The binder, an antibody Fv, covered a mixed surface on a zinc-finger domain-containing protein from Saccharopolyspora. Two helical stretches offered nonpolar side chains, neighbouring strands added a tryptophan and two arginines, and several loops completed the site.

Target sequence: MHDMFQPAGLIAYWRPVSGVRHGLLPVEPPYPGQERETLCGATVTIVKTTAIDWLSPTCTACWDEARARRDAAAREAGAQ

Starting design: VH: QVQLVQSGAEVKKPGSSVKVSCKASGGTLDDIFISWVRQAPGQGLEYLGYILPDYGVTNYNEKFKGRVTITADKSTSTAYMELSSLRSEDTAVYYCARLFNFDDDDPDYFSVWGQGTMVTVSS VL: DVVMTQSPLSLPVTLGQPASISCRSSQSLSLLLGPMDLNWFQQRPGQSPRRLIYKISNRDSGVPDRFSGSGSGTDFTLKISRVEAEDVGVYYCMQEDLTTITFGQGTKLEIK

Co-folded model of the target and the binder:
């Protein structure tokens, strides 16, 4: 498994799975074969991707949840 | 190891067009985004757009709206960038490059730039 | 769009001394709603650029370990622990997302 730094304050890791790009809970960098929870509440299996996979449409539920988390984080930073 | 080999230098008049080629040597352009970047003399790097040659899918920097066209010929493993309605400020070295790396667990990924193509626009 | 701002734009350094180049994004890269990558490129005089660092801190193949990258949020840094003569050139940070690529203005490193 490749060791990767997790950026502070990361909202999601994004991965194309079955024709849709999902936002993954940002607990660790994903790797192929791993089962992961998405921001939309689904469980997906991470697969090896091709270049065209990255052009898959973004899951709207994941995007909405990621946006909500970003906006909440921005409000918390402003309140300090 | 794949190399990107570009066409030779061009001298063009204002108002004309230029088409630069970028050919894979030692491999193919399969499953690779090819980006185009330019650099005016003494200036920084400026992104023009990309193509995914396998599918002909493109995306362009809005600054060049309507003037840039990026194409590819999968059978010859060659990408092309055409810039129309040339102006003197388009004088630059034009590079093709593999820049996108969304999936960093690919052990076969390689970062590569073409040698550059000087395009001079003068009357 | 994300704007990448480098400082300094000109960096004269004594041989053997450290160098540090800053890159700042107009938006926090950890709060972007999509794939992101922060890279550093070196362009030696008369040459095409080459990648030094990808994903903020990972050195590309063949890049000496005197080069390191760090940062998060809006602030990113490329460091050279001991500058050597072959390090002369222009250094660019680059942000990529799915739809576009944005370069910093470049930092010209020179031996004084």
């Amino acid at each position: 498994m490749h060791d990767m730094f997790q950026p502070a304050g990361l909202i999601a890791y994004w991965r194309p799975v079955s024709g849709v790009r999902h936002g993954l809970l940002p607990v660790e960098p994903p790797y192929p074969g791993q089962e992961r929870e998405t921001l939309c509440g689904a469980t997906v299996t991470i697969v090896k991707t091709t270049a065209i996979d990255w052009l898959s449409p973004t899951c709207t539920a994941c995007w909405d949840e990621a946006r909500a988390r970003r906006d909440a984080a921005a409000r918390e930073a402003g309140a300090q | 190891q794949v190399q990107l080999v570009q066409s030779g230098a061009e001298v063009k008049k204002p108002g004309s067009s230029v088409k630069v080629s970028c050919k894979a040597s030692g491999g193919t352009l399969d499953d690779i985004f090819i980006s185009w970047v330019r650099q005016a003399p003494g200036q920084g790097l400026e992104y023009l757009g990309y193509i995914l040659p396998d599918y002909g899918v493109t995306n362009y920097n809005e600054k060049f709206k309507g003037r840039v066209t990026i194409t590819a010929d999968k059978s010859t493993s060659t990408a092309y960038m055409e810039l129309s309605s040339l102006r003197s400020e388009d004088t630059a070295v034009y590079y093709c490059a593999r820049l996108f790396n969304f999936d960093d667990d690919d052990p076969d990924y390689f970062s590569v730039w073409g040698q550059g193509t000087m395009v001079t626009v003068s009357s | 769009d994300v704007v990448m701002t480098q400082s300094p734009l000109s960096l004269p350094v004594t041989l053997g001394q450290p160098a540090s180049i800053s890159c700042r994004s107009s938006q926090s890269l950890s709060l972007l709603l999509g794939p992101m990558d922060l890279n550093w490129f070196q362009q030696r005089p008369g040459q095409s650029p080459r990648r030094l660092i990808y994903k903020i801190s990972n050195r590309d193949s063949g890049v000496p370990d005197r080069f390191s990258g760090s940062g998060s949020g809006t602030d990113f840094t490329l460091k050279i622990s001991r500058v050597e003569a072959e390090d002369v050139g222009v250094y660019y940070c680059m942000q990529e997302d799915l739809t576009t690529i944005t370069f910093g203005q470049g930092t010209k490193l020179e031996i004084k």

Every structure and effect reported here came from computational prediction, not measurement. Numbering is sequential along each chain; binder residues carry VH or VL, and unprefixed residues are the target's.

At the start, VH covered the target from K48 to L55, while VL lay against I11, W14 and the helix from W63 to R70. Both chains touched W54. Each mutant was made from the running best, and its substitutions were kept only if predicted binding improved.

## Mutant 1: VH L52W and VH D104I

VH L52, in CDR-H2, rested against A51 and I52, whereas VH D104, in CDR-H3, had no stable partner. With tryptophan and isoleucine in their places, predicted binding was far weaker. The complex could not be modelled with confidence. The indole may have been too bulky, but the two effects could not be separated.

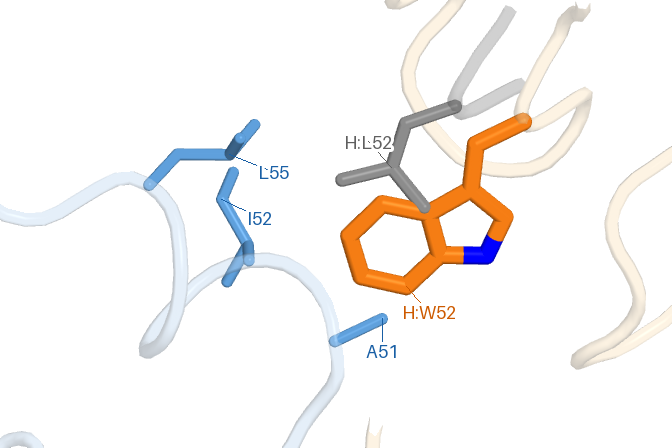
VH L52W is shown near A51, I52 and L55, with the old side chain gray, the new one orange and target residues blue. Dashes in these pictures mark polar contacts in a single prediction; a bond that most other predictions lack is treated as absent in the text.

## Mutant 2: VL N58D

This substitution put a negative charge on VL N58, a CDR-L2 residue without lasting target contact. Predicted affinity was essentially unchanged, and the asparagine stayed. The aspartate found no partner either, which probably explained the indifference.

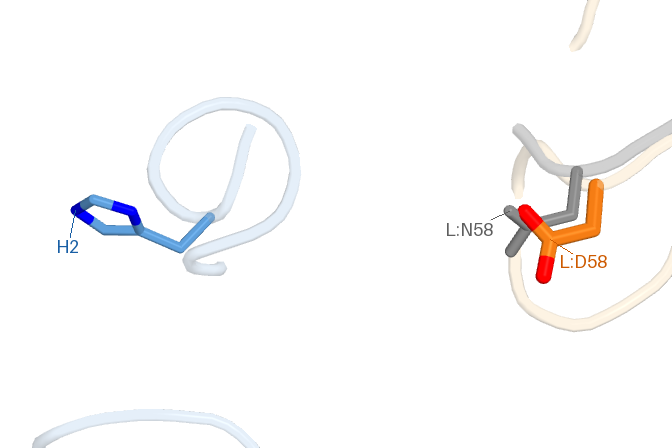
VL N58D is shown with target residue H2.

## Mutant 3: VH D105Y and VL G34Y

Tyrosines replaced VH D105, which grazed Y31 and P32, and VL G34 in CDR-L1, which grazed W14. Predicted affinity rose, and this mutant became the running best.

Both rings packed against the residues their predecessors had only brushed. VH D103 also gained a salt bridge to R15, VH D104 reached Y13, and the VL L33 backbone hydrogen-bonded to W14, although VL P35 left W54. Broad aromatic faces plausibly suited these ring-bearing target residues, but this mutant alone could not divide the credit.

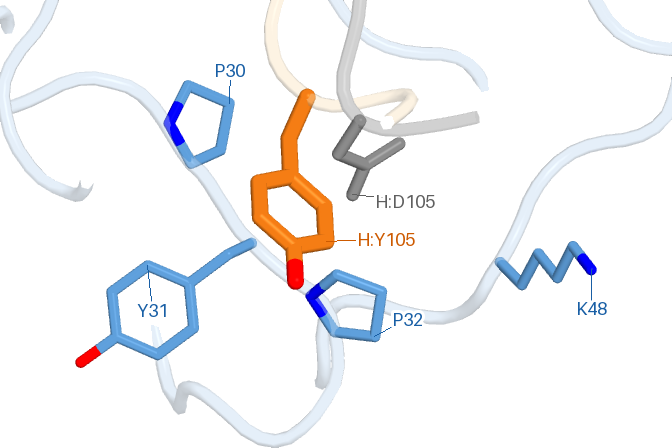
VH D105Y is shown beside P30, Y31, P32 and K48.

## Mutant 4: VL L33D

Aspartate replaced VL L33, which lay against W63, A66, R67 and R70 while its backbone bonded to W14. Predicted binding was weaker. The binder shifted, the aspartate paired with R21, and VL L32 took over contact with W63 and R70. The new salt bridge apparently did not repay the loss of the original leucine's fit on the helix.

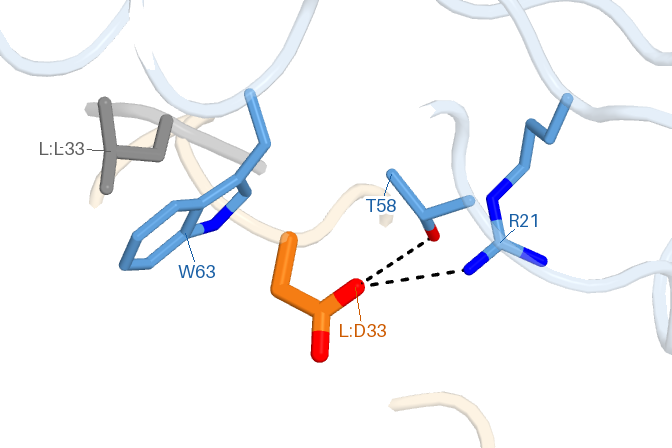
VL L33D is shown with R21, T58 and W63, the old binder superimposed on the new pose.

## Mutant 5: VH F102R

The ring of VH F102, which leaned on W54, gave way to arginine. Predicted affinity fell. The arginine touched both A51 and W54, and VL L98 reached W54, but VH D103 lost W54 and VH D104 lost Y13. A flexible, charged chain was probably a poorer match for this nonpolar spot than a phenyl ring.

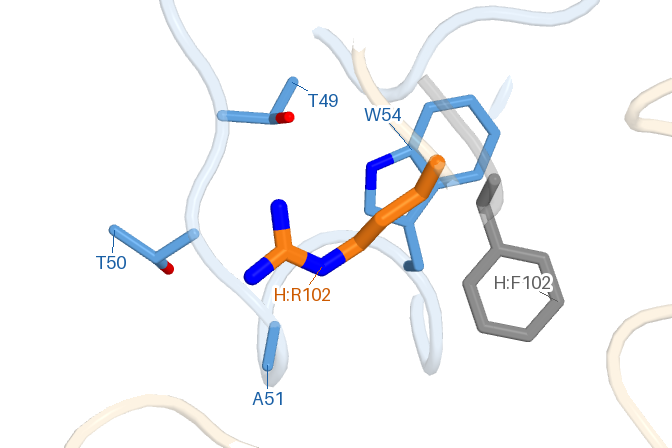
VH F102R is shown among T49, T50, A51 and W54.

## Mutant 6: VH F33V and VL L98D

Valine replaced VH F33, which covered A51 and L55 from CDR-H1, and aspartate replaced VL L98, which touched R21 from CDR-L3. Predicted affinity fell steeply. In an altered pose, the aspartate formed a salt bridge with R21, but the valine scarcely reached A51 and VH D103 lost its hydrogen bond to T49. Lost nonpolar packing may have outweighed the new charge pair.

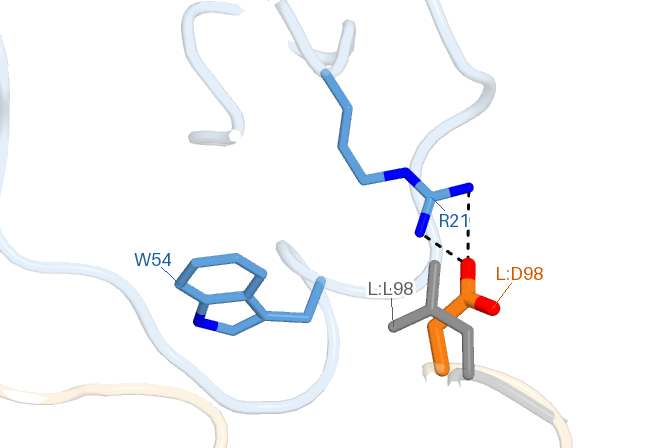
VL L98D is shown with R21 and W54.

## Mutant 7: VH F102L and VL L33F

VH F102, on W54, became leucine, and VL L33, on the W63 to R70 helix, became phenylalanine. The result was weaker predicted binding. The new leucine still met W54, but the phenylalanine lay against R21, having given up the helix and the backbone bond to W14. Hydrophobicity alone seemed insufficient at one or both positions.

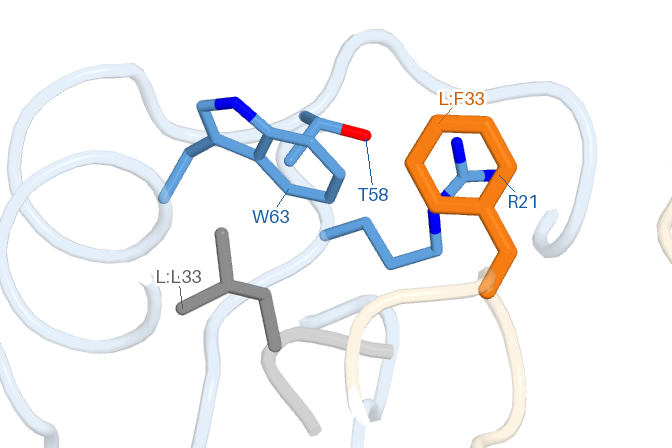
VL L33F is shown with R21, T58 and W63, the old binder overlaid on the new pose.

## Mutant 8: VL L32A

VL L32, which had no consistent contact with the target, was trimmed to alanine. Predicted binding was stronger, and the substitution joined the two tyrosines in the running best.

The alanine only brushed I11 and W14, but nearby VL S30 gained a main-chain hydrogen bond with the backbone of I11. The VL L33 bond to W14 and the VH D104 contact with Y13 disappeared. Removing bulk probably let CDR-L1 settle differently against the target loop, an indirect benefit.

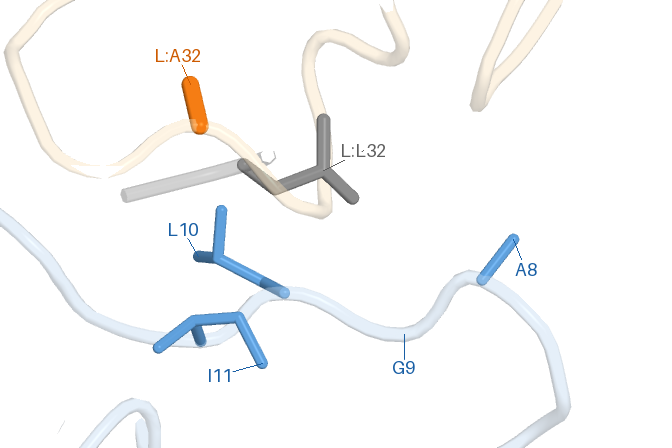
VL L32A is shown beside A8, G9, L10 and I11.

## Mutant 9: VH F102Y

A hydroxyl was added to VH F102, the ring against W54. Predicted affinity dropped. The tyrosine kept that contact, but CDR-L1 rearranged: VL L31 gained A66 and R67, VL L33 lost A66, and VL S30 lost its bond to I11. The local contacts did not reveal why the hydroxyl was unfavorable.

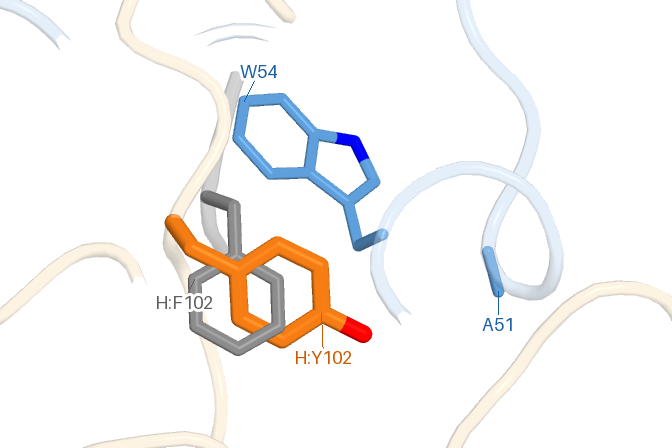
VH F102Y is shown with A51 and W54.

## Mutant 10: VH F33Y and VH Y105W

Two aromatic residues were enlarged, VH F33 on A51 and L55, and VH Y105 on Y31 and P32. Together the substitutions weakened predicted binding. The new tyrosine hydrogen-bonded to the A51 backbone but left L55, and the tryptophan kept only P32. The salt bridge to R15 passed from VH D103 to VH D104. Each larger ring had lost a partner, suggesting a poorer fit.

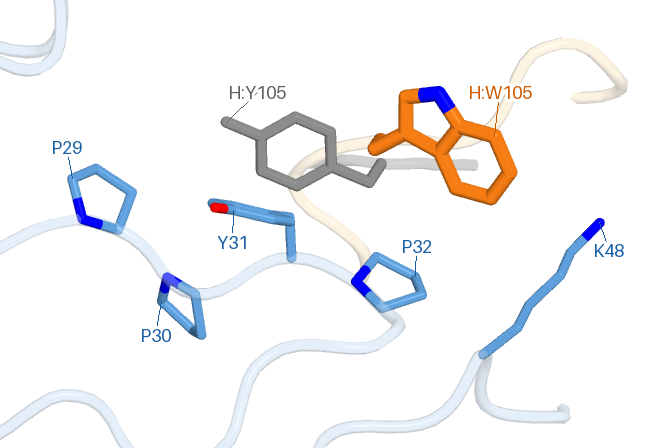
VH Y105W is shown with P29, P30, Y31, P32 and K48.

## Mutant 11: VH F33Y and VH F102Y

Tyrosine replaced both VH F33, on A51 and L55, and VH F102, on W54. Predicted binding was much weaker. Both rings kept their partners, and VH Y33 bonded to the A51 backbone, but the binder moved. VL Y34 gained R21, while VL S30 lost its bond to I11 and VL L33 lost A66 and R67. Since VH F102Y alone had cost less, the second hydroxyl seemed to add to the penalty.

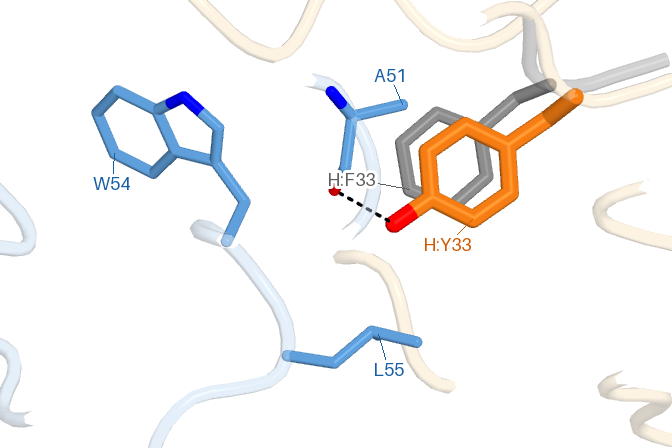
VH F33Y is shown beside A51, W54 and L55.

## Mutant 12: VH Y105D

VH Y105, lying against Y31 and P32, reverted to the original aspartate. Predicted affinity fell sharply. The aspartate hardly reached either residue, VH D103 lost R15 and W54, and VH D108 lost a salt bridge to K48. This single reversal isolated the tyrosine's value and suggested that its packing also positioned the rest of CDR-H3.

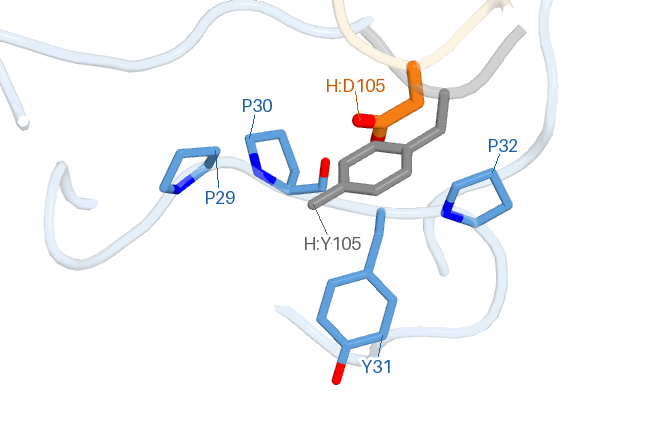
VH Y105D is shown with P29, P30, Y31 and P32.

## Mutant 13: VH L52D

Aspartate took the place of VH L52 against A51 and I52. A large fall in predicted affinity followed. No reliable pose emerged, so the new contacts were unknown. A carboxylate is costly to strip of water, and these nonpolar side chains probably offered nothing in return.

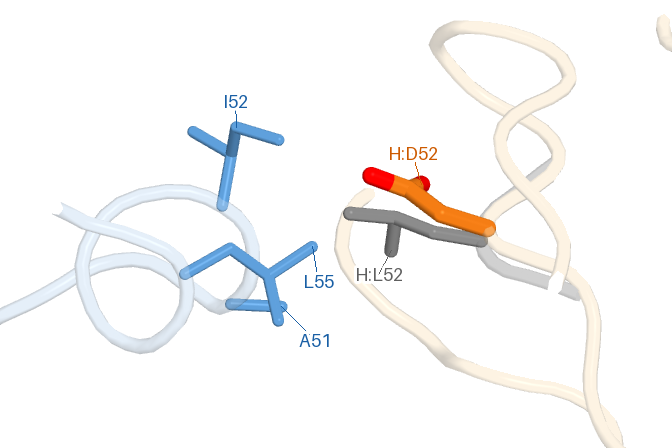
VH L52D is shown with A51, I52 and L55, the mutant placed on the earlier design's pose.

## Mutant 14: VH D31Q and VL S30V

Glutamine replaced VH D31, which touched T50 and A51 and bonded to the A51 backbone. Valine replaced VL S30, which touched G9 and bonded to the backbones of A8 and I11. Predicted binding weakened greatly. The glutamine preserved the A51 interactions but not the T50 contact, the valine lost steady contact altogether, and VH D108 parted from K48. Release of the target loop was a plausible cause, though neither substitution was tested alone.

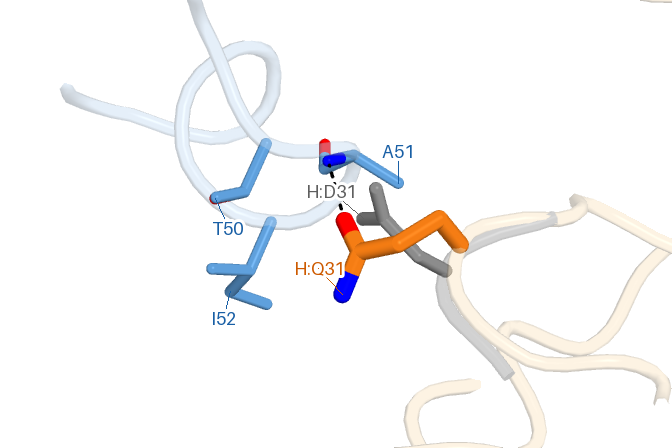
VH D31Q is shown near T50, A51 and I52.

## Mutant 15: VH L52I and VL P35W

VH L52, on A51 and I52, became isoleucine, and VL P35, on W14, R21 and W54, became tryptophan. Predicted affinity declined. The isoleucine kept both partners and added L55, whereas the tryptophan retained only W14. The VL S30 bond to I11 and the VH D108 bridge to K48 were lost. The compact proline may have helped shape CDR-L1, although the isoleucine could also have contributed to the decline.

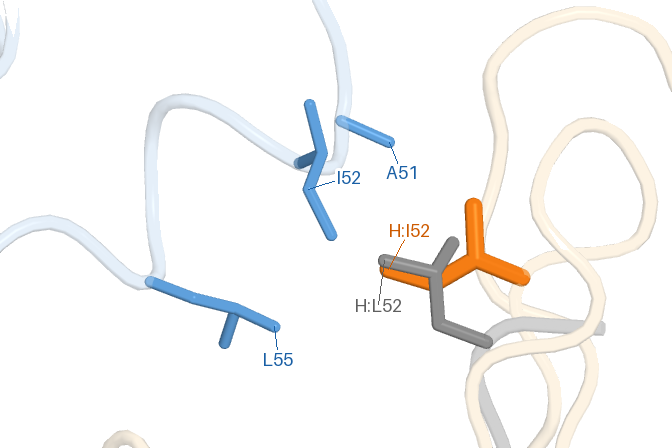
VH L52I is shown with A51, I52 and L55.

## Mutant 16: VH F102L and VH D103G

Leucine replaced VH F102 on W54, and glycine replaced VH D103, which paired with R15, hydrogen-bonded to T49 and touched W54. This mutant was predicted to bind far more weakly. The leucine held W54, but the glycine only skimmed it. Although VH D104 picked up R15, VH Y105 left Y31 and P32, and VH D108 left K48. The spreading losses suggested a disturbed CDR-H3, perhaps loosened by glycine.

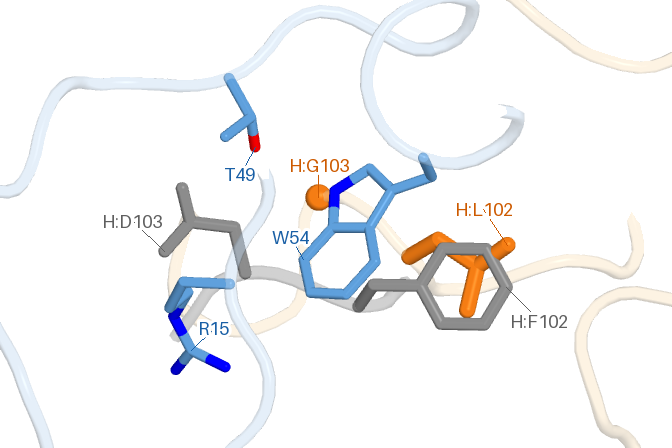
VH D103G and VH F102L are shown with R15, T49 and W54.

## Mutant 17: VH F102Y and VL L98D

VH F102, on W54, became tyrosine, while VL L98, on R21 and W54, became aspartate. Predicted binding was weaker. The tyrosine stayed on W54, the aspartate merely grazed R21 without a salt bridge, and VL S30 lost its bond to I11. The outcome resembled that of VH F102Y alone, leaving the aspartate's own effect unclear.

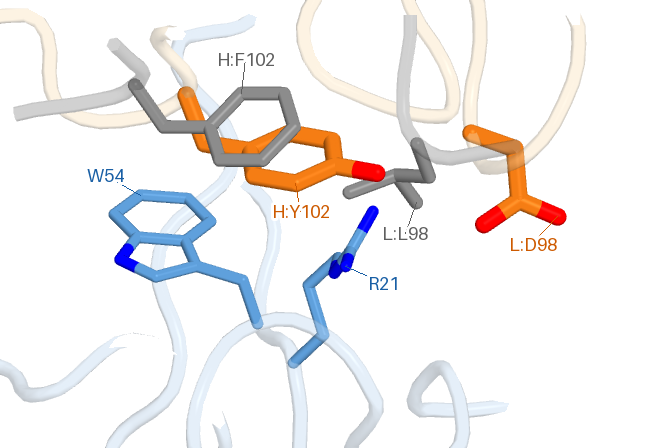
VL L98D and VH F102Y are shown with R21 and W54.

## Mutant 18: VH F102H and VH D103S

Histidine replaced VH F102 on W54, and serine replaced VH D103, the partner of R15, T49 and W54. Predicted affinity fell a long way. The pose changed, with the histidine still on W54 but the serine unengaged. VH D104 took over R15, while the K48 salt bridge and the I11 backbone bond vanished. A neighbouring acid apparently could not compensate for the combined changes.

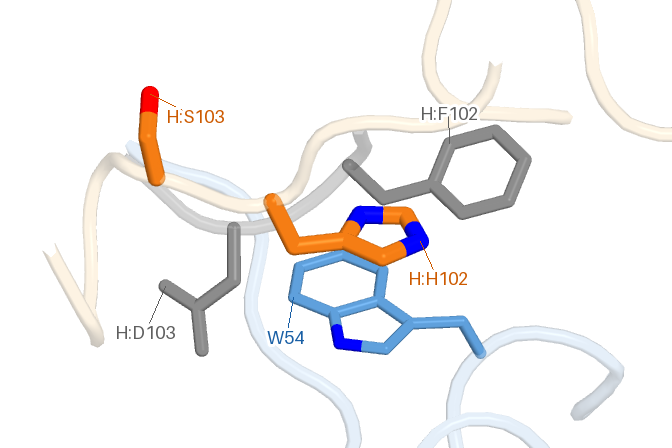
VH D103S and VH F102H are shown with W54, the old binder superimposed on the new pose.

## The final design

Mutant 8 was the best overall, carrying VH D105Y, VL G34Y and VL L32A. Its predicted binding was far stronger than that of the starting design, and its interface was modelled with moderate confidence.

Final sequence: VH: QVQLVQSGAEVKKPGSSVKVSCKASGGTLDDIFISWVRQAPGQGLEYLGYILPDYGVTNYNEKFKGRVTITADKSTSTAYMELSSLRSEDTAVYYCARLFNFDDYDPDYFSVWGQGTMVTVSS VL: DVVMTQSPLSLPVTLGQPASISCRSSQSLSLALYPMDLNWFQQRPGQSPRRLIYKISNRDSGVPDRFSGSGSGTDFTLKISRVEAEDVGVYYCMQEDLTTITFGQGTKLEIK

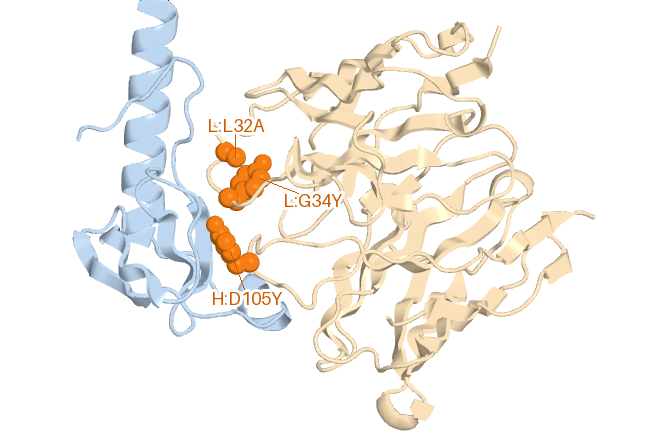
The whole final complex is shown with the target pale blue, the binder pale orange and the side chains that differ from the start as orange spheres.

## What the predictions favored

On the helical patch from A51 to L55, the predictions favored nonpolar side chains of particular shapes: VH F33, VH L52 and VH F102. Every mutant that replaced VH F102 fared worse, even though contact with W54 survived. Beside this core, the preferred design had tyrosine at VH 105 against Y31 and P32, acids at VH 103 and VH 108 facing R15 and K48, and VH D31 bonded to the A51 backbone.

In VL, the favored arrangement was serine at 30 along the A8 to I11 loop, a small residue at 32, leucine at 33 on the W63 to R70 helix, and proline at 35 and leucine at 98 by R21 and W54. VL Y34 was retained, but its contribution was never isolated.

The predictions argued against placing charge on the nonpolar patches, enlarging rings that already fitted, and trading established packing for a lone salt bridge or hydrogen bond.